Tuning a nanobody against cystatin F

A tryptophan, with its broad aromatic ring, sits beside a proline in a short helical stretch near the C-terminal end of cystatin F. The target here is this protein from a laurasiatherian mammal, and the binder is a 119-residue nanobody. All structures are predictions, and every verdict on binding is computed from them rather than measured.

Target sequence: CTKFSSGSVSHPDFCSQILKSDVKPGFPKTIKTNNPDVLRAARHSAESFNNCSNDAFLFRESRISRALVQIVKGLKFMLDVDIGRTTCRKTGHANLDDCGFQTNRTLQWTLSCYSEVWVIPWLQTTEVSVLHCH

Starting nanobody: QVKLQESGGGLVQPGESLTLSCAVSVRISRYADLGWYRQAPGKQREMVASIILGLSPEYLDSVKGRFTVSRDNTKNTVKLQMNSLKPEDTAIYYCNAEFAGEEGGSEYWGQGTQVTVSS

Computed backbone of the complex, before any changes:
Amino acid sequence: CTKFSSGSVSHPDFCSQILKSDVKPGFPKTIKTNNPDVLRAARHSAESFNNCSNDAFLFRESRISRALVQIVKGLKFMLDVDIGRTTCRKTGHANLDDCGFQTNRTLQWTLSCYSEVWVIPWLQTTEVSVLHCH
Amino acid sequence: QVKLQESGGGLVQPGESLTLSCAVSVRISRYADLGWYRQAPGKQREMVASIILGLSPEYLDSVKGRFTVSRDNTKNTVKLQMNSLKPEDTAIYYCNAEFAGEEGGSEYWGQGTQVTVSS
């Protein structure tokens, strides 16, 4: 796993080829950050971060500052989301719902992330296609 | 190919109610983005209400608590219940549908229905 280089294509010219197919995605639309489907997409983003993280602790979504949804081949969520270190160790079988954020100043770490989460209902799949944190 | 037909518009007094209905010519997906937009003379079209994901309706702030959007996927209809109507709600109301599919999304608009709230 790499954070987003293996799950996304960063070449600008690649995006222009999609316009040739006559398939038109819908326009991105603002959606409330407390929408249940947005919350679920943010959780998937945190889970994707944890799958590629070498940290000793699990990270969890904390604040969603912006959310867009777009009709494409499925639903594409585009999120500005903070992902913060929790007190749950990565080697445990913790449910992230039960993981509180670190309160020890030496262990606190929150990343500002942009994610794209692709939900394809007829395939029963959810995929984090872009995750960009710093 | 997909046709949207609005109905239910008309002239009403302030404080009265109207129900707008939109018939969709094809079966609608649970994941279709269905909604209502309005355009007053000289103003830009604005979103009034939508069911982007079928379970999580969104509303323009000025209509919250007064308007309710609903959809019936078995009858292929989208409705907008408009209560406590005000003169500022006067506009042409448009039904909008956007369908997700394996080859991407497609967006459709109705012809509009006039809602006039007079003093």

Residues are numbered sequentially along each chain, not by an antibody scheme. Each candidate is made from the baseline, the best design so far, and compared with it.

The first candidate, F99Y/G101Y, places two tyrosines in the nanobody's CDR3. The starting design has no reliable placement on the target, so the old residues have no known partners. The pair is predicted to weaken binding. The placement stays uncertain, leaving no contacts to explain why.

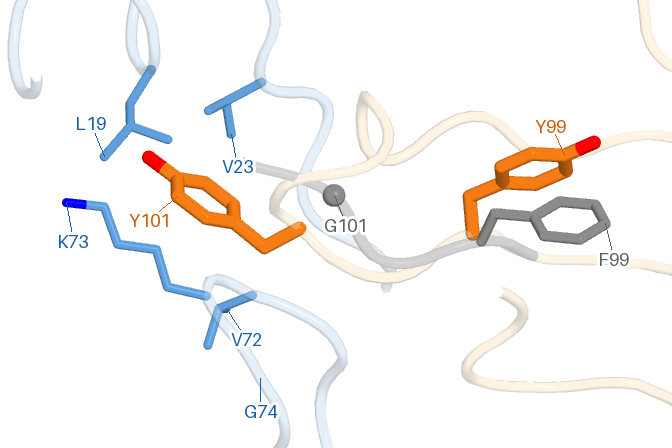
F99Y/G101Y near target V23, V72, K73 and G74, with the old binder overlaid on the new pose, old side chains gray, new ones orange and target residues blue. In every panel, a dashed line is a polar contact in that particular model; the description keeps to bonds found in a majority of the models.

Y31V trades an aromatic ring in CDR1, its contacts unknown, for a small branched side chain. It is predicted to weaken binding. The ring may supply useful surface, though no dependable pose confirms this.

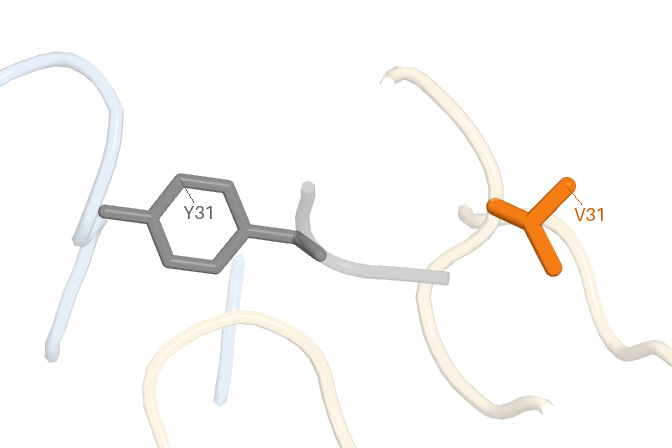
Y31V with the old binder overlaid and no target residue close enough to draw.

F99R replaces a hydrophobic CDR3 ring, also without an assigned partner, with a positive charge. Predicted binding weakens, and the model cannot place the arginine with confidence.

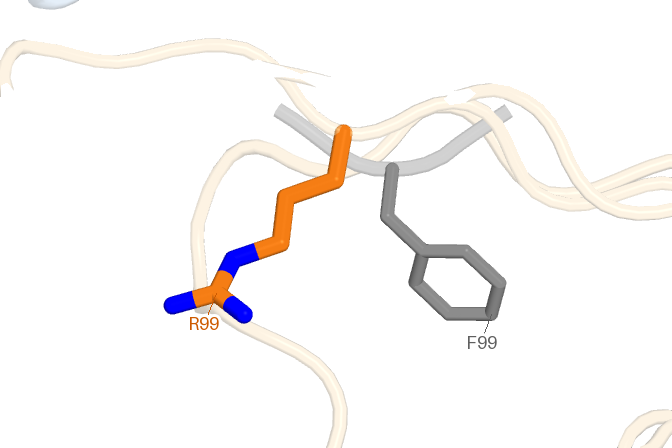
F99R, with no target residue near enough to show.

G104Y/G105S gives side chains to two unplaced CDR3 glycines. This is predicted to weaken binding. Glycine permits unusual backbone angles that the loop may use, but the structure is too uncertain to tell.

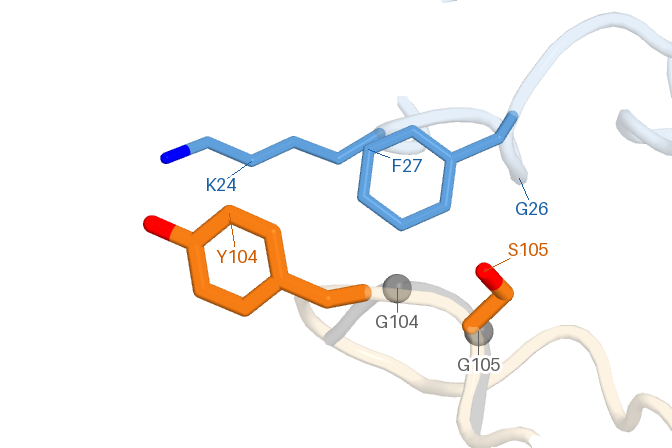
G104Y/G105S near target K24, G26 and F27, with the old binder overlaid.

Y31G/G104E/G105N removes the CDR1 ring and makes the same two glycines polar, again with no established contacts to go on. Weaker binding is predicted, and the loss cannot be traced to any one substitution.

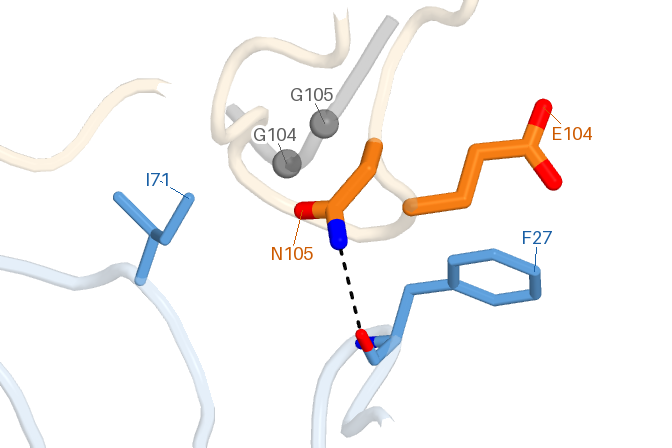
G104E and G105N near target F27 and I71, with the old binder overlaid.

L53Q turns a CDR2 leucine with no defined partner into a polar residue of similar size. It is predicted to weaken binding. The position may prefer a hydrophobic side chain, although the pose remains unresolved.

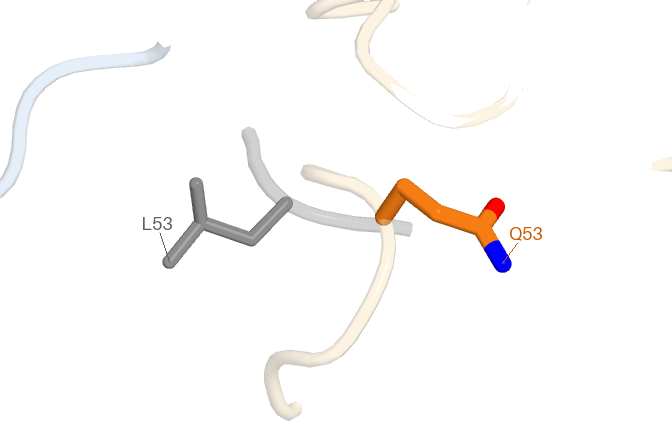
L53Q in an overlay of old and new binders, with no target residue in range.

I52V/E98R shortens a CDR2 side chain and reverses a CDR3 charge, neither with known contacts. Predicted binding is about unchanged. Between two uncertain models, a tie says little about either position, and the baseline stays.

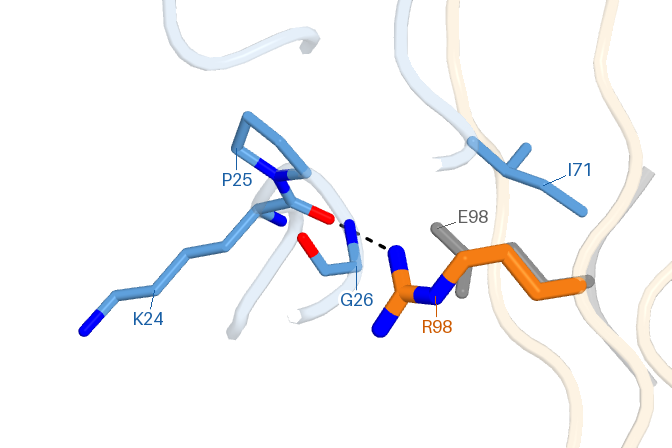
E98R near target K24, P25, G26 and I71, with the old binder overlaid.

Y31P/E98P puts prolines at unplaced positions in CDR1 and CDR3. The computed effect is weaker binding. Proline restricts the backbone and removes a hydrogen bond donor, but no trustworthy pose shows whether that matters here.

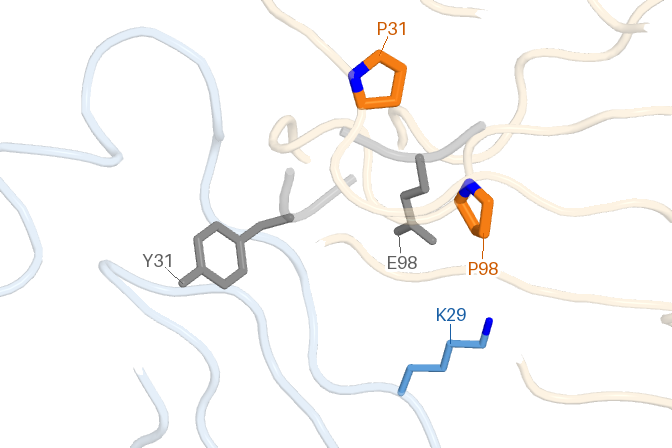
Y31P/E98P near target K29, with the old binder overlaid.

S56D/F99R combines a new acid in CDR2 with the CDR3 arginine, at sites whose partners are still undefined. The pair is predicted to weaken binding and yields no firm contacts. Since F99R is unfavorable alone, the aspartate need not be responsible.

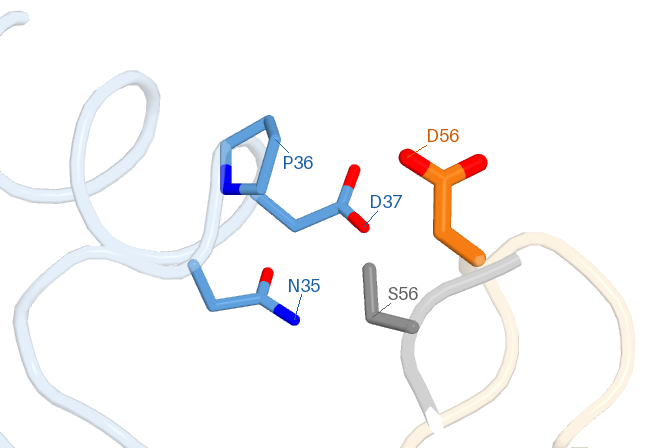
S56D near target N35, P36 and D37.

Y31R/F99W exchanges two unplaced aromatic residues for arginine and tryptophan. Binding is predicted to weaken, with no settled pose to suggest a cause. Every candidate so far that alters the nanobody's Y31 or F99 has lost ground.

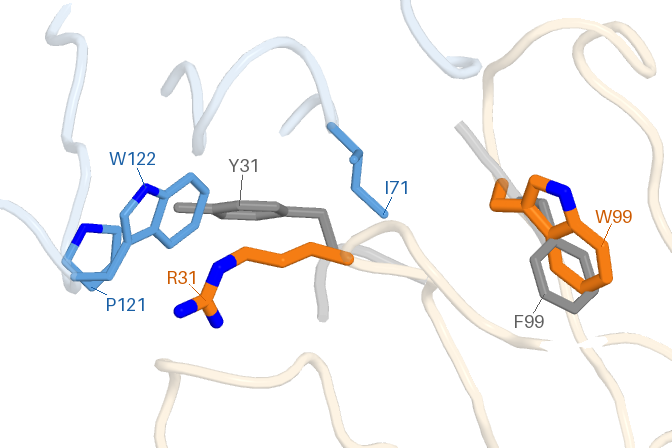
Y31R/F99W near target I71, P121 and W122, with the old binder overlaid.

L55P/E107F introduces a proline in CDR2 and an aromatic ring in place of a CDR3 acid, where neither old residue has known contacts. It is predicted to strengthen binding, and both substitutions enter the baseline. The nanobody now adopts a credible pose: its P55 rests against target P36, and its F107 lies on target V23, K24 and P25. That largely nonpolar stretch plausibly suits phenylalanine better than glutamate, while proline may steady CDR2. Neither is tested alone, so the credit belongs to the pair.

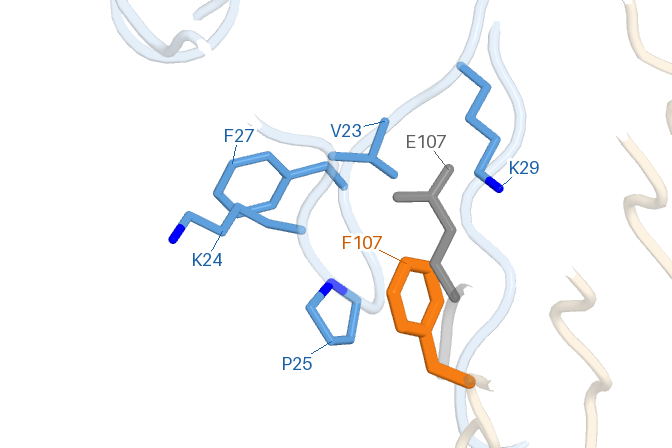
E107F beside target V23, K24, P25, F27 and K29.

S56D is now tried by itself, on a baseline where the serine touches target K32. The substitution is predicted to strengthen binding and is carried forward. The aspartate leans on the same lysine without forming a modelled salt bridge, so the gain may come from looser attraction between opposite charges. A substitution from a losing pair can thus prove useful in another setting.

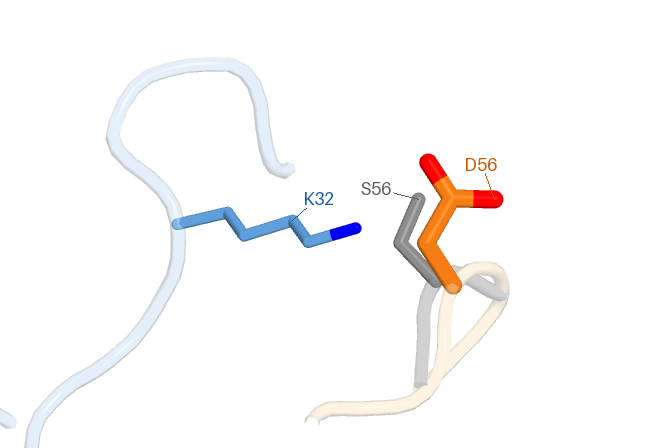
S56D beside target K32.

G101L/E102K alters the middle of CDR3, where the glycine makes a backbone hydrogen bond with target V72 and the glutamate lies against the target's tryptophan, W122. Together they are predicted to weaken binding, so the baseline holds. The new K102 still meets W122, but L101 loses the hydrogen bond and only grazes V72, K73 and W122. Three other nanobody residues give up contacts: I52 with target K29, A100 with W122 and F107 with K24. The added bulk or reversed charge may disturb how the loop sits.

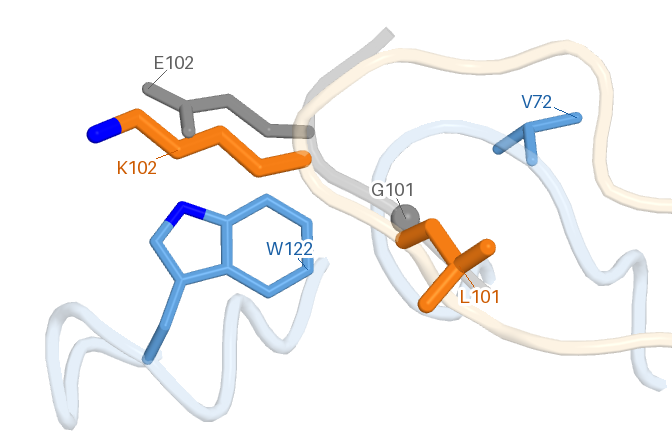
G101L/E102K near target V72 and W122.

I52L/E102P/G105A spans two loops. In CDR2, the isoleucine contacts target K29 and I31; in CDR3, the glutamate touches W122 and the glycine hydrogen bonds to the backbone of V72. The combination is predicted to strengthen binding and becomes the baseline. L52 keeps both partners and also reaches target V69, P102 stays against W122, and A105 retains the backbone bond while adding packing against V72. The nanobody's E58 gains a salt bridge to target K32. Closer nonpolar fit is a likely reason, as proline sits well on aromatic rings and alanine adds just one methyl group, but the individual shares are unknown. The gain comes despite the loss of G101's bond to V72 and of the contacts from nanobody F107 and W109 to target K24 and V23, respectively.

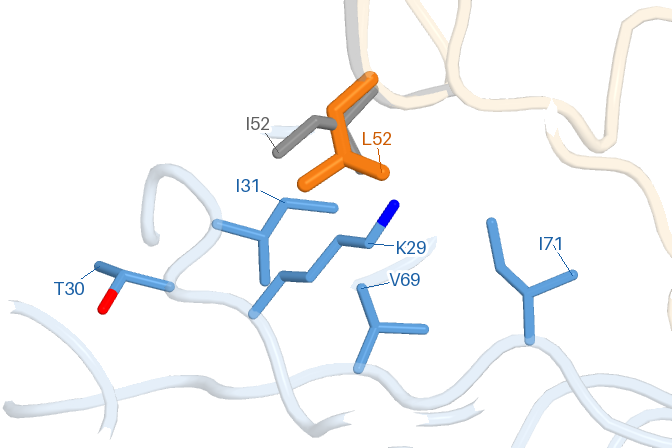
I52L among target K29, T30, I31, V69 and I71.

Y31K/G54Y changes a CDR1 tyrosine that rests on target L75 and P121, and a CDR2 glycine whose backbone hydrogen bonds to target N35. It is predicted to weaken binding sharply and is set aside. K31 still touches L75 and forms a salt bridge with target D37, but it leaves P121 and comes close to the positive R40. The nanobody's R30, which had been paired with D37 and near R40, moves off both, so one salt bridge merely replaces another. Y54 finds no stable partner, and although nanobody D56 picks up a hydrogen bond to N35, E58 loses its bridge to K32. Losing the ring would fit the earlier results at position 31, but crowding at 54 could matter as much.

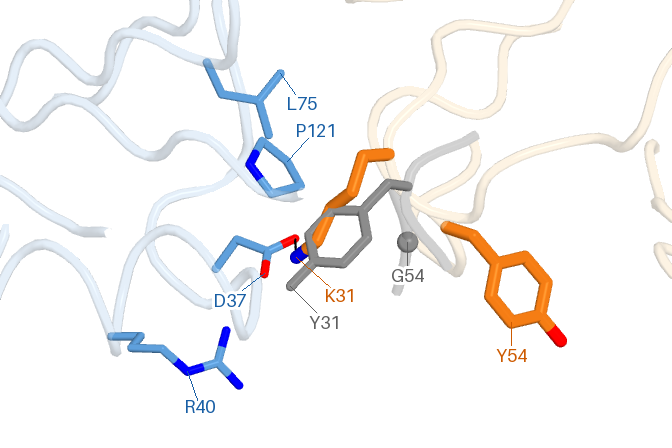
Y31K/G54Y with target D37, R40, L75 and P121.

A105V adds two methyl groups to the CDR3 alanine that both touches target V72 and bonds to its backbone. This small substitution is predicted to weaken binding greatly, and the baseline is kept. The valine contacts target I71 and V72, but the hydrogen bond disappears and the whole pose shifts. In CDR2, L52 leaves target K29 and I31 for I71, P55 parts from P36, and L53 gains a backbone hydrogen bond to N35. Glycine and alanine both allow the bond to V72, which suggests that a branched side chain is too bulky for this close approach.

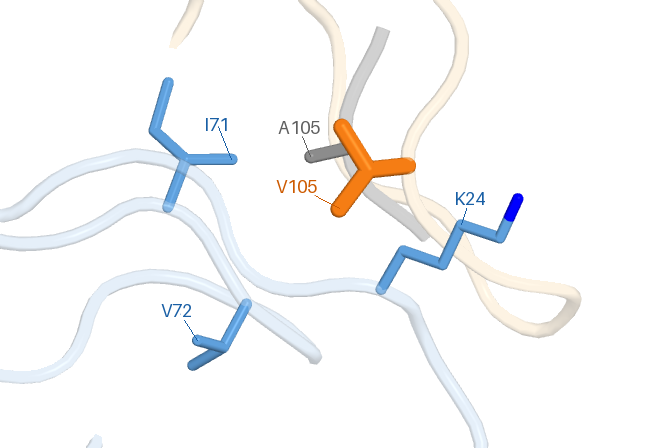
A105V near target K24, I71 and V72.

The best design overall carries I52L/L55P/S56D/E102P/G105A/E107F. It is predicted to bind far more strongly than the starting nanobody, with moderate confidence in the modelled interface.

Final nanobody: QVKLQESGGGLVQPGESLTLSCAVSVRISRYADLGWYRQAPGKQREMVASILLGPDPEYLDSVKGRFTVSRDNTKNTVKLQMNSLKPEDTAIYYCNAEFAGPEGASFYWGQGTQVTVSS

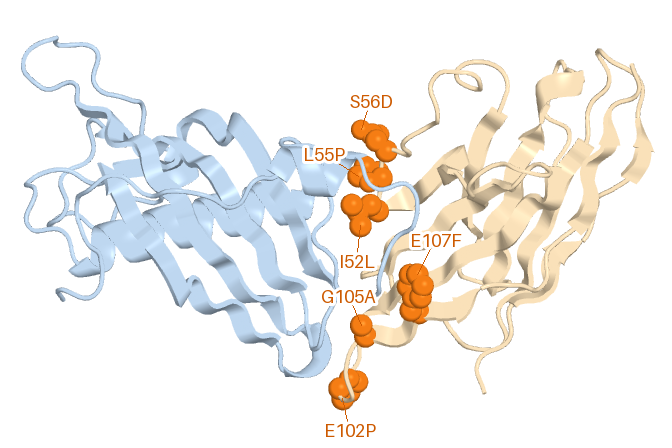
The final complex, with the target pale blue, the nanobody pale orange and side chains that differ from the start as orange spheres.

Against cystatin F, the predictions favor nonpolar side chains that fit closely over its hydrophobic patches. In CDR1, Y31 covers target L75 and P121. In CDR2, L52 reaches K29, I31 and V69, L53 meets I31, L75 and F77, and P55 rests on P36. In CDR3, compact A100 and P102 sit against W122, while F107 lies on P25.

The predictions also favor acids facing the target's lysines: nanobody D33 and E98 bridge to K29, while D56 and E58 attend K32. The nanobody's R30 pairs with target D37, though it lies near the like-charged R40. Apart from D56, these charged residues are supported by modelled contacts rather than by single substitutions.

Where the nanobody's backbone bonds to the target, small residues are favored: glycine at 54 beside N35, and alanine or glycine at 105 beside V72. The models argue most directly against valine at 105, and against replacing Y31, L53 or F99, although F99 has no listed contact to explain its role. Bulk at 54 or 101 also looks unpromising, though it is tested only alongside other substitutions.